The target was a barstar family protein from Kurthia, possibly a single domain of it.

Target sequence: MIDEKYIKIITDNQKFDEVFRENCIESRKDAGNFTKFIDGEKCIKKRELFKQFSKEFNFPSYFSYNWSSFDECFNDLEWLGPKKKITLFIKNFDQLLITDQKSYEIFIDLLLSGVKEWRTHRDENQFLVEPKIIFTVIIQSNRAQLWTKDFVELI

Starting antibody Fv, with heavy and light chains each numbered sequentially: VH: QVQLVESGGGVVQPGRSLRLSCAASGFTFTYSIMHWVRQAPGKGLEWVALITFDEKNKYYADSVKGRFTISRDNSKNTVYLQVNTLRAEDTALYYCARELPYLLFFPGLALNYWGQGTLVTVSS VL: QSVLTQPPSVSAAPGQMVTISCSGSSSNIGKGYVSWYQHLPGTAPKLLIYDNSRRLSGIPDRFSGSKSGTSVTLGITGLQTGDEADYYCGTLDQSLKQAVFGGGTKLTVL

This is the structural model for those sequences.
Amino acid sequence: MIDEKYIKIITDNQKFDEVFRENCIESRKDAGNFTKFIDGEKCIKKRELFKQFSKEFNFPSYFSYNWSSFDECFNDLEWLGPKKKITLFIKNFDQLLITDQKSYEIFIDLLLSGVKEWRTHRDENQFLVEPKIIFTVIIQSNRAQLWTKDFVELI
Amino acid sequence: QVQLVESGGGVVQPGRSLRLSCAASGFTFTYSIMHWVRQAPGKGLEWVALITFDEKNKYYADSVKGRFTISRDNSKNTVYLQVNTLRAEDTALYYCARELPYLLFFPGLALNYWGQGTLVTVSS
Amino acid sequence: QSVLTQPPSVSAAPGQMVTISCSGSSSNIGKGYVSWYQHLPGTAPKLLIYDNSRRLSGIPDRFSGSKSGTSVTLGITGLQTGDEADYYCGTLDQSLKQAVFGGGTKLTVL
Repeated sequence: MIDEKYIKIITDNQKFDEVFRENCIESRKDAGNFTKFIDGEKCIKKRELFKQFSKEFNFPSYFSYNWSSFDECFNDLEWLGPKKKITLFIKNFDQLLITDQKSYEIFIDLLLSGVKEWRTHRDENQFLVEPKIIFTVIIQSNRAQLWTKDFVELI
Repeated sequence: QVQLVESGGGVVQPGRSLRLSCAASGFTFTYSIMHWVRQAPGKGLEWVALITFDEKNKYYADSVKGRFTISRDNSKNTVYLQVNTLRAEDTALYYCARELPYLLFFPGLALNYWGQGTLVTVSS
Repeated sequence: QSVLTQPPSVSAAPGQMVTISCSGSSSNIGKGYVSWYQHLPGTAPKLLIYDNSRRLSGIPDRFSGSKSGTSVTLGITGLQTGDEADYYCGTLDQSLKQAVFGGGTKLTVL
């Protein structure tokens, strides 16, 4: 099947850490492959989420720690250089923004739209065709061991 | 502000078909799981169907399997319910509802926005 | 016959407290995350509680939810006449791969 889902879930912490470590090793061997990590236990609130993303994706100094600036930076990433593949690991997803439901909804919307944009052709530069980026999100969640409406791939 | 507006209900004879529509606004429709829920006269709420935002996964109540089809057009911010081979027991107020985005990746049911419903009456 | 069982009615005076139970099985409430809905006549249903015990933003703290085994309970304190409504529990059933609702409980504030 060609419709491999770009959001995957691992329920077991030990397996998540193993897959993360293996992905880090593979990224060091292949220029343009990036492995990124967010810990949901350290992102209970919006500002902590912004701090982790800024550090992990090297957001520039003009990042203003608001959703508009987050969306701009997450969809730019030019400062990372040439990109072929990005794998974003989010551990302890059950805890991510758990005290801020409104921010959670905004984050999910921006995450999904950003990942989709990265995986499709970018039409903004008519003189340069940007290649597709394989952007995968791997989430660790204990809660996802149940039926999740089969939207995401459980691994 | 979130709005869900159902339409397409009416009075029809048994064995006929209708297409219900639910127009959505005020949220990012393309990242929502959408549901149909109905309430027959004098009865409680009955879940009917859901569709994931990528249109690939659809689930139905046993009472409607094989007769109803849920679909969506993300370019028009609209979810549909094709209701075929209607029976008297399908008479109900049909609600469109949006699932809370918190549950997008989690097992659970939480419908945080509802339309006002469209009435389907199946009568000989 | 609803998959989830609720009492048909409950009643109490203004200012008092009620609880509304919802019983299911290991395939739904036992494994699931339950939500509670208020349905006022002539309006659409309104989500009160999700994830067993979490209030939706804007819902007063006099509404509470809890889960024990295959049962959940909605608690309403400081009853007001505006609380008079039908109340439903809802969850996923893991065996059916369907959503299910309780039969509803009519709350009368006397």

All structures and binding outcomes here were estimated by computation, and none has been measured.

The first mutant carried heavy p.Tyr102Arg and was predicted to bind the target more tightly than the starting design. The original tyrosine, in CDR-H3, had rested against the target's Tyr104 and Arg143 and hydrogen bonded with both. Arginine stayed against Tyr104, added contact with the target's Ile98, and made hydrogen bonds to its Gln101 and to the backbone of its Leu96 and Leu97. Light Arg54 lost its bond to the Ile98 backbone. A long side chain tipped with hydrogen bond donors suits exposed backbone carbonyls, which probably explained the gain. This mutant became the current lead.

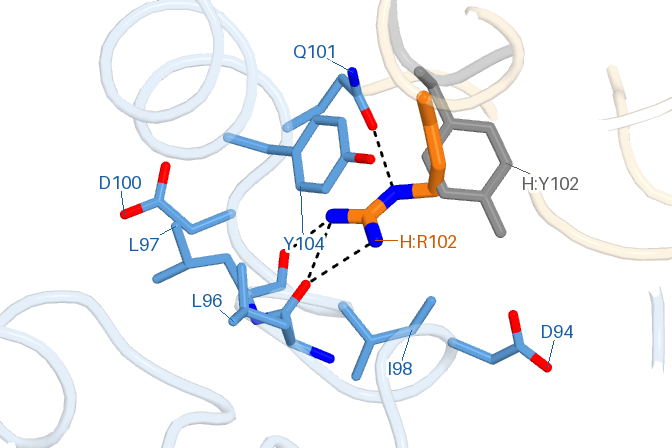
Heavy p.Tyr102Arg, with the old side chain in gray, the new one in orange, and target residues including Leu96, Leu97, Ile98, Gln101 and Tyr104 in blue. The close-ups each come from a single predicted structure, whose polar contacts are dashed; the text follows the consensus of the predictions, so the two can differ.

Against the target, light p.Lys97Gln made for an essentially unchanged binder in the predictions. This CDR-L3 lysine lay against the target's Trp147, and glutamine did the same, so the contact apparently did not need a positive charge. Elsewhere, heavy Pro107 picked up the target's Phe151, while heavy Tyr59 and Glu99 lost interactions with its Trp147 and Lys149. The mutation was not kept.

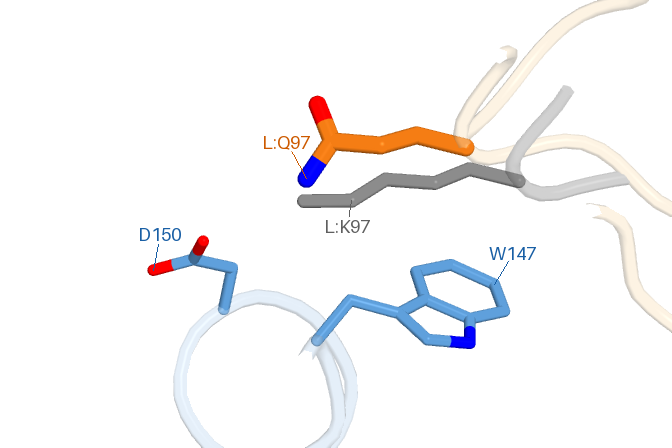
Light p.Lys97Gln beside the target's Trp147 and Asp150.

In silico, heavy p.Arg98Gly together with heavy p.Arg102Asp lowered affinity sharply relative to the current lead. Heavy Arg98 had formed a salt bridge with the target's Glu105, and heavy Arg102 had bonded to the stretch around its Leu96 and Leu97. Glycine has no side chain to make that bridge, and aspartate is short and cannot donate to carbonyls. The mutant had no reliable modelled pose, and either mutation or both could have been responsible. Both arginines stayed.

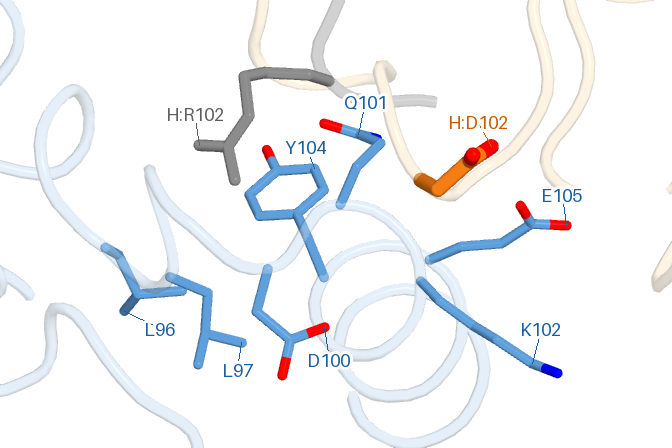
Heavy p.Arg102Asp laid onto the earlier design's pose, near the target's Leu96, Leu97, Asp100, Gln101 and Tyr104.

With heavy p.Tyr31Phe and heavy p.Pro101Arg, the complex was expected to be far less stable. In the current lead, heavy Tyr31 of CDR-H1 sat against the target's Leu112 and Ser113, and heavy Pro101 of CDR-H3 against its Glu105. One mutation removed a hydroxyl, and the other swapped a rigid residue that may have shaped the loop for a long, charged one. No convincing placement on the target emerged, so the effects could not be separated, and the pair was dropped.

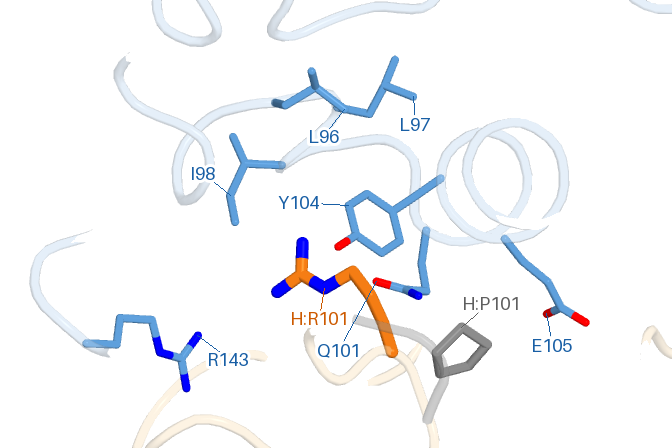
Heavy p.Pro101Arg laid onto the earlier design's pose, with target residues including Gln101, Tyr104, Glu105 and Arg143.

Once heavy p.Leu104Phe was in the sequence, predicted affinity was much lower. The leucine, in CDR-H3, had nestled against the target's Phe151. Phenylalanine is also hydrophobic, but its broad, rigid ring may not have fitted the same space. That remained a guess because the mutant's pose was uncertain. The current lead kept leucine.

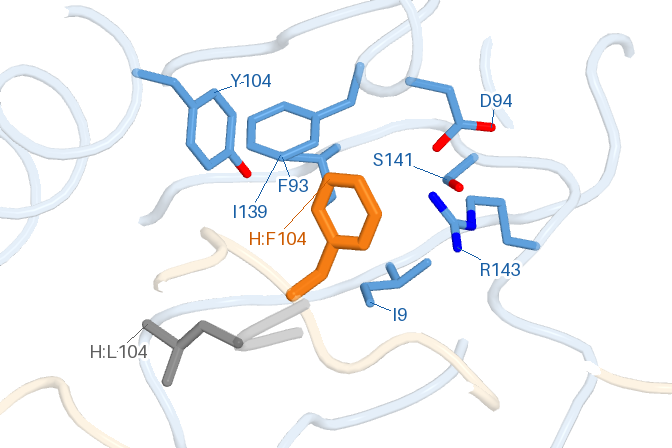
Heavy p.Leu104Phe laid onto the earlier design's pose, among target residues including Ile9, Phe93, Tyr104 and Ile139.

The mutant combining heavy p.Phe53Ser and light p.Tyr33Leu was modelled as binding much more loosely. Heavy Phe53, in CDR-H2, had leaned on the target's Phe151, whereas serine hydrogen bonded to its Asp150. Heavy Asn57 lost its hold on that aspartate, heavy Asp54 came close to it with the same negative charge, and heavy Tyr59 left the target's Lys149. In CDR-L1, leucine touched the target's Arg143 just as tyrosine had. Lost aromatic packing and new repulsion were plausible costs, but neither mutation was tested alone, and neither was kept.

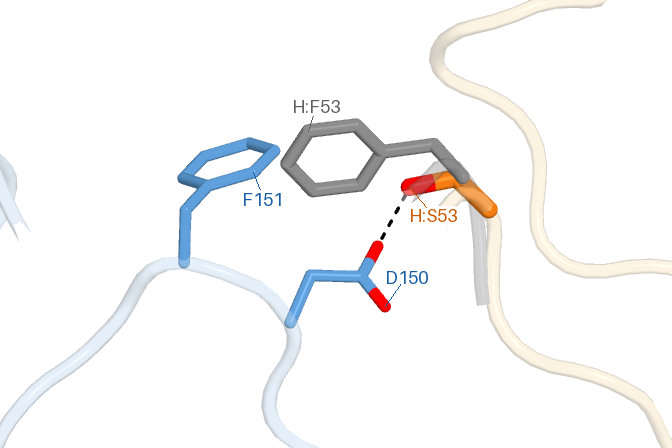
Heavy p.Phe53Ser beside the target's Asp150 and Phe151.

Heavy p.Phe106Lys made for a far worse predicted binder. In the current lead, this CDR-H3 ring was tucked against the target's Phe93, Ile139, Ser141, Arg143 and Ala144. Lysine would have brought a positive charge to a partly hydrophobic surface next to an arginine, a likely mismatch, although the mutant gave no trustworthy pose in which to check. Phenylalanine was retained.

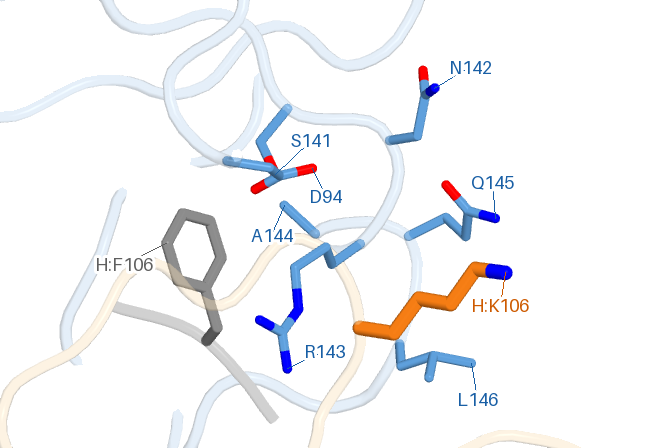
Heavy p.Phe106Lys laid onto the earlier design's pose, near the target's Asp94, Ser141, Arg143 and Ala144.

By computation, heavy p.Leu103Arg greatly reduced affinity for the target. The leucine had only grazed the target's Arg143 and Lys149, so lost contacts explained little, and the mutant could not be placed with confidence. Arginine may have been repelled by those positive neighbours, or may have disturbed the shape of CDR-H3. It was not carried forward.

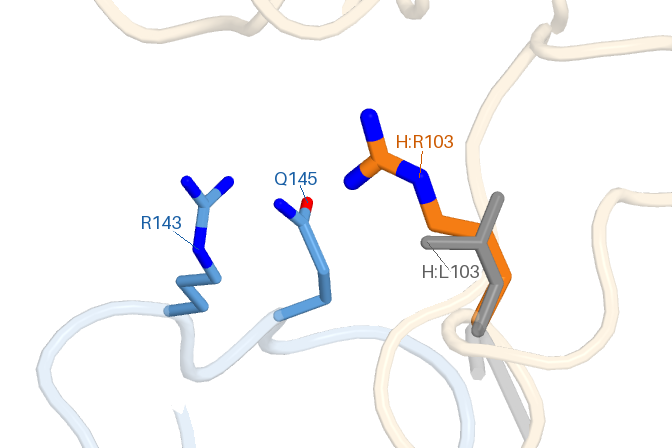
Heavy p.Leu103Arg with the target's Arg143 and Gln145.

When the binder acquired heavy p.Tyr31Gln, the predicted complex became much less stable. Tyrosine had covered Leu112 and Ser113 on a target helix, and with glutamine there was no dependable pose. Glutamine can hydrogen bond but lacks a broad ring to lay against leucine, which suggested that the ring mattered. The earlier mutant with phenylalanine here had carried a second mutation, so it could not show whether a ring alone was enough. Tyrosine stayed.

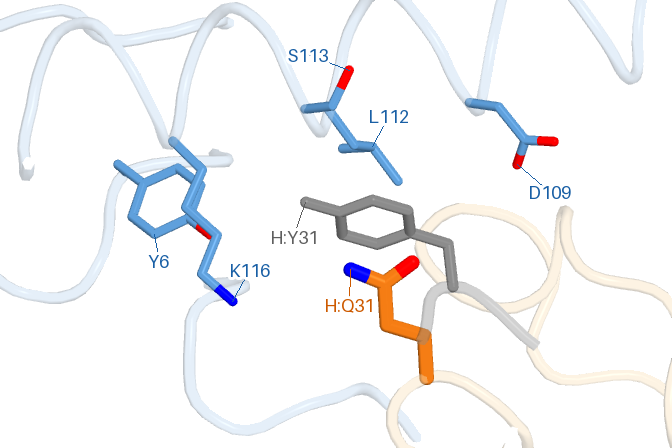
Heavy p.Tyr31Gln near the target's Asp109, Leu112, Ser113 and Lys116.

With heavy p.Thr30Arg and heavy p.Asn112Asp in the sequence, computed affinity was higher. Heavy Thr30, in CDR-H1, had made no lasting contact, but arginine reached the target helix, forming a salt bridge with Asp109 and a hydrogen bond with Ser113. Heavy position 112, in CDR-H3, had no consistent contact as either asparagine or aspartate. The new charge pair offered a visible explanation, yet an indirect effect of the aspartate could not be excluded, so the credit belonged to the two together. Both entered the current lead.

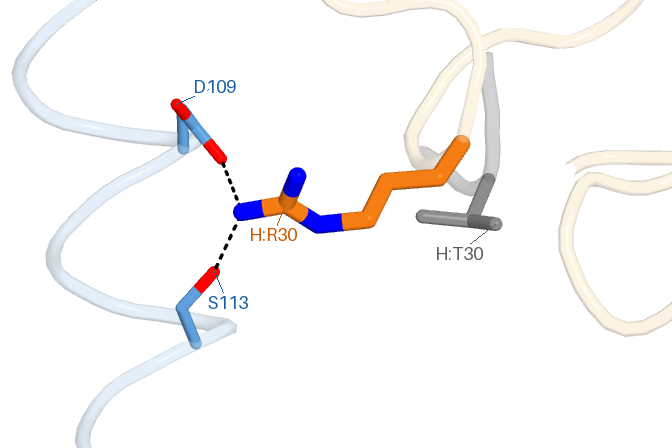
Heavy p.Thr30Arg with the target's Asp109 and Ser113.

The heavy p.Arg102Trp mutant was predicted to bind far more loosely than this new lead. Tryptophan gave up arginine's bonds to the target's Leu96, Leu97 and Gln101, and instead lay against its Glu105 and Ile108, bonding to the Glu105 backbone. The binder shifted on the target. Although heavy Pro107 gained contact with the target's Arg143, heavy Thr28 and Arg30 lost their grip on the helix bearing Asp109. The bulky ring seemed to find a new site at the expense of the wider fit, and arginine was kept.

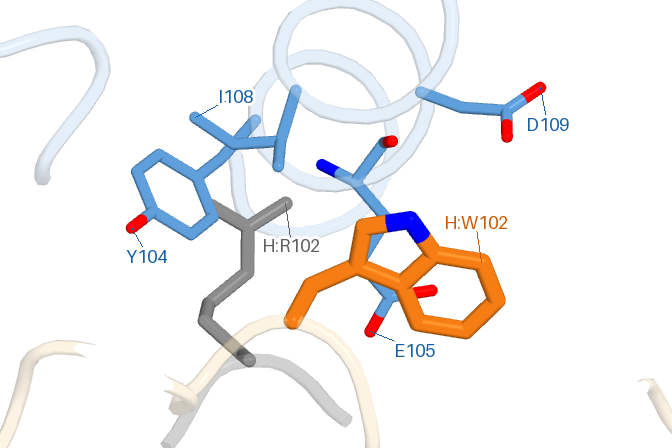
Heavy p.Arg102Trp with the old binder laid onto the new pose, beside the target's Tyr104, Glu105, Ile108 and Asp109.

Against the target, heavy p.Lys56Ser made for a better binder in the model. This CDR-H2 lysine had formed a salt bridge with the target's Asp3, while serine had no regular partner, so the local contacts did not explain the gain. Further off, heavy Asn57 gained a hydrogen bond to the target's Asp150, and the backbones of heavy Leu103 and Leu104 bonded to its Lys149 in place of heavy Gly108. Heavy Pro107 left the target's Thr148, and light Leu92 left its Lys149. Giving up a peripheral salt bridge may have let the loops settle more favorably. Serine joined the current lead.

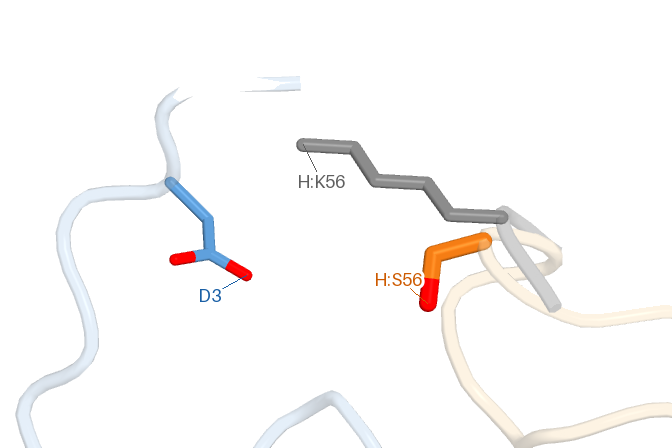
Heavy p.Lys56Ser and the target's Asp3.

In silico, heavy p.Arg30Leu combined with heavy p.Phe105Tyr cut affinity steeply. Leucine could not reproduce heavy Arg30's polar bonds to the target's Asp109 and Ser113. Heavy Phe105 had occupied a hydrophobic pocket formed by the target's Ile7, Phe93, Ile108, Leu112, Ile139, Phe151 and Val152, where a hydroxyl might struggle to find room or a partner. The mutant lacked a credible pose, and the loss could not be assigned to either mutation alone. Both were discarded.

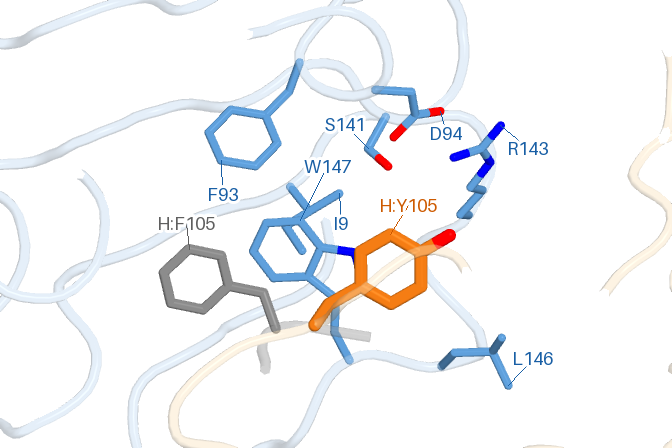
Heavy p.Phe105Tyr with target residues including Ile9, Phe93, Arg143 and Trp147.

With heavy p.Arg102Glu, the complex was expected to be much less stable. Glutamate still touched the target's Tyr104 and bonded to it through its own backbone, but lost arginine's contacts with the target's Leu96, Leu97 and Ile98. Heavy Ile33, Glu99 and Leu103 also lost interactions with the target's Lys149, while heavy Pro107 regained its Thr148. A carboxylate cannot donate hydrogen bonds to carbonyls, which probably contributed. The current lead was unchanged.

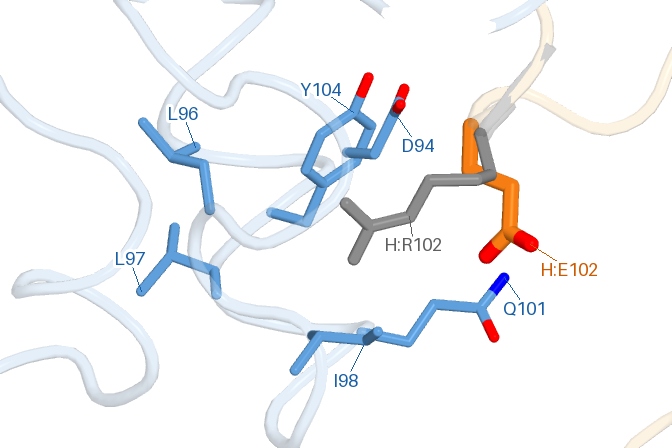
Heavy p.Arg102Glu near the target's Asp94, Leu96, Leu97, Ile98 and Tyr104.

Once heavy p.Arg102Tyr had restored the starting residue, predicted affinity was far lower. This time tyrosine lay against the target's Asp94 and Ile98 and bonded to the Asp94 backbone, missing Leu96 and Leu97. Heavy Leu50 and Tyr59 gained contacts, but the bonds from heavy Asn57, Leu103 and Leu104 that had arrived with heavy p.Lys56Ser disappeared. The result agreed with the first mutant, and arginine remained.

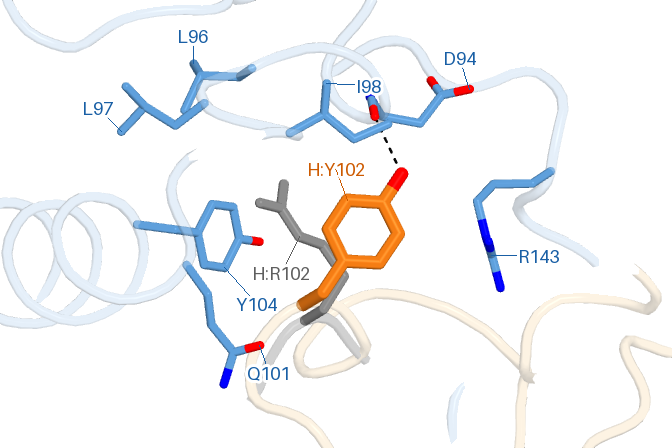
Heavy p.Arg102Tyr among the target's Asp94, Leu96, Leu97, Ile98, Tyr104 and Arg143.

The heavy p.Arg102Ala mutant was also modelled as binding much more loosely. Alanine touched the target's Tyr104 and bonded to it through its own backbone, but did not reach Leu96, Leu97 or Ile98. Heavy Arg30 and Tyr31 lost their hydrogen bonds to the target's Ser113 as well. Since alanine adds neither bulk nor charge, the result suggested that arginine's own interactions were what mattered. The mutation was not kept.

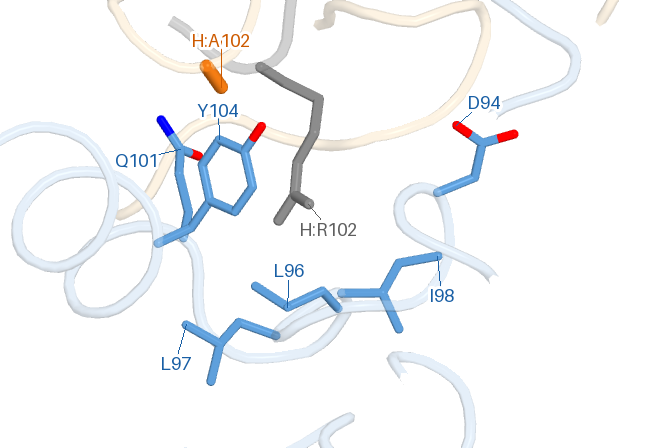
Heavy p.Arg102Ala near the target's Leu96, Leu97, Ile98 and Tyr104.

The best design overall carried heavy p.Thr30Arg, p.Lys56Ser, p.Tyr102Arg and p.Asn112Asp, with the light chain unchanged. It had a confidently modelled interface and was predicted to bind far better than the starting design.

Final sequence: VH: QVQLVESGGGVVQPGRSLRLSCAASGFTFRYSIMHWVRQAPGKGLEWVALITFDESNKYYADSVKGRFTISRDNSKNTVYLQVNTLRAEDTALYYCARELPRLLFFPGLALDYWGQGTLVTVSS VL: QSVLTQPPSVSAAPGQMVTISCSGSSSNIGKGYVSWYQHLPGTAPKLLIYDNSRRLSGIPDRFSGSKSGTSVTLGITGLQTGDEADYYCGTLDQSLKQAVFGGGTKLTVL

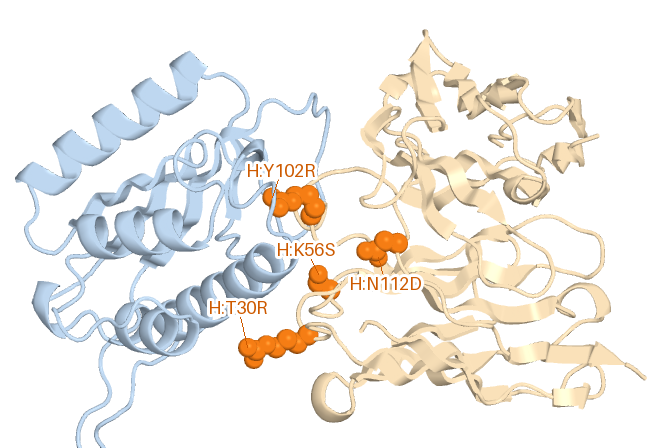
The whole final complex, with the target in pale blue, the binder in pale orange, and side chains that differ from the start as orange spheres.

For this target, the predictions favored a hydrophobic CDR-H3 tip surrounded by well placed polar groups. Heavy Phe105 and Phe106 filled the surface around the target's Phe93 and Ile139, heavy Leu104 and Phe53 met its Phe151, and heavy Tyr31 covered its Leu112. The clearest preference was for arginine at heavy 102, where it reached the backbone of the target's Leu96 and Leu97. Around this core, the favored design paired heavy Arg30 with the target's Asp109, heavy Arg98 with Glu105, heavy Glu99 with Lys149, and light Asp51 with Arg143. Small, polar serine was preferred to lysine at heavy 56, and light 97 accepted lysine or glutamine.

The predictions argued against aromatic, acidic or tiny side chains at heavy 102, positive charge at heavy 103 or 106, a ring at heavy 104, and glutamine at heavy 31. The evidence was less direct for heavy 30, 53, 98, 101, 105 and 112 and for light 33, which were only ever mutated alongside another position.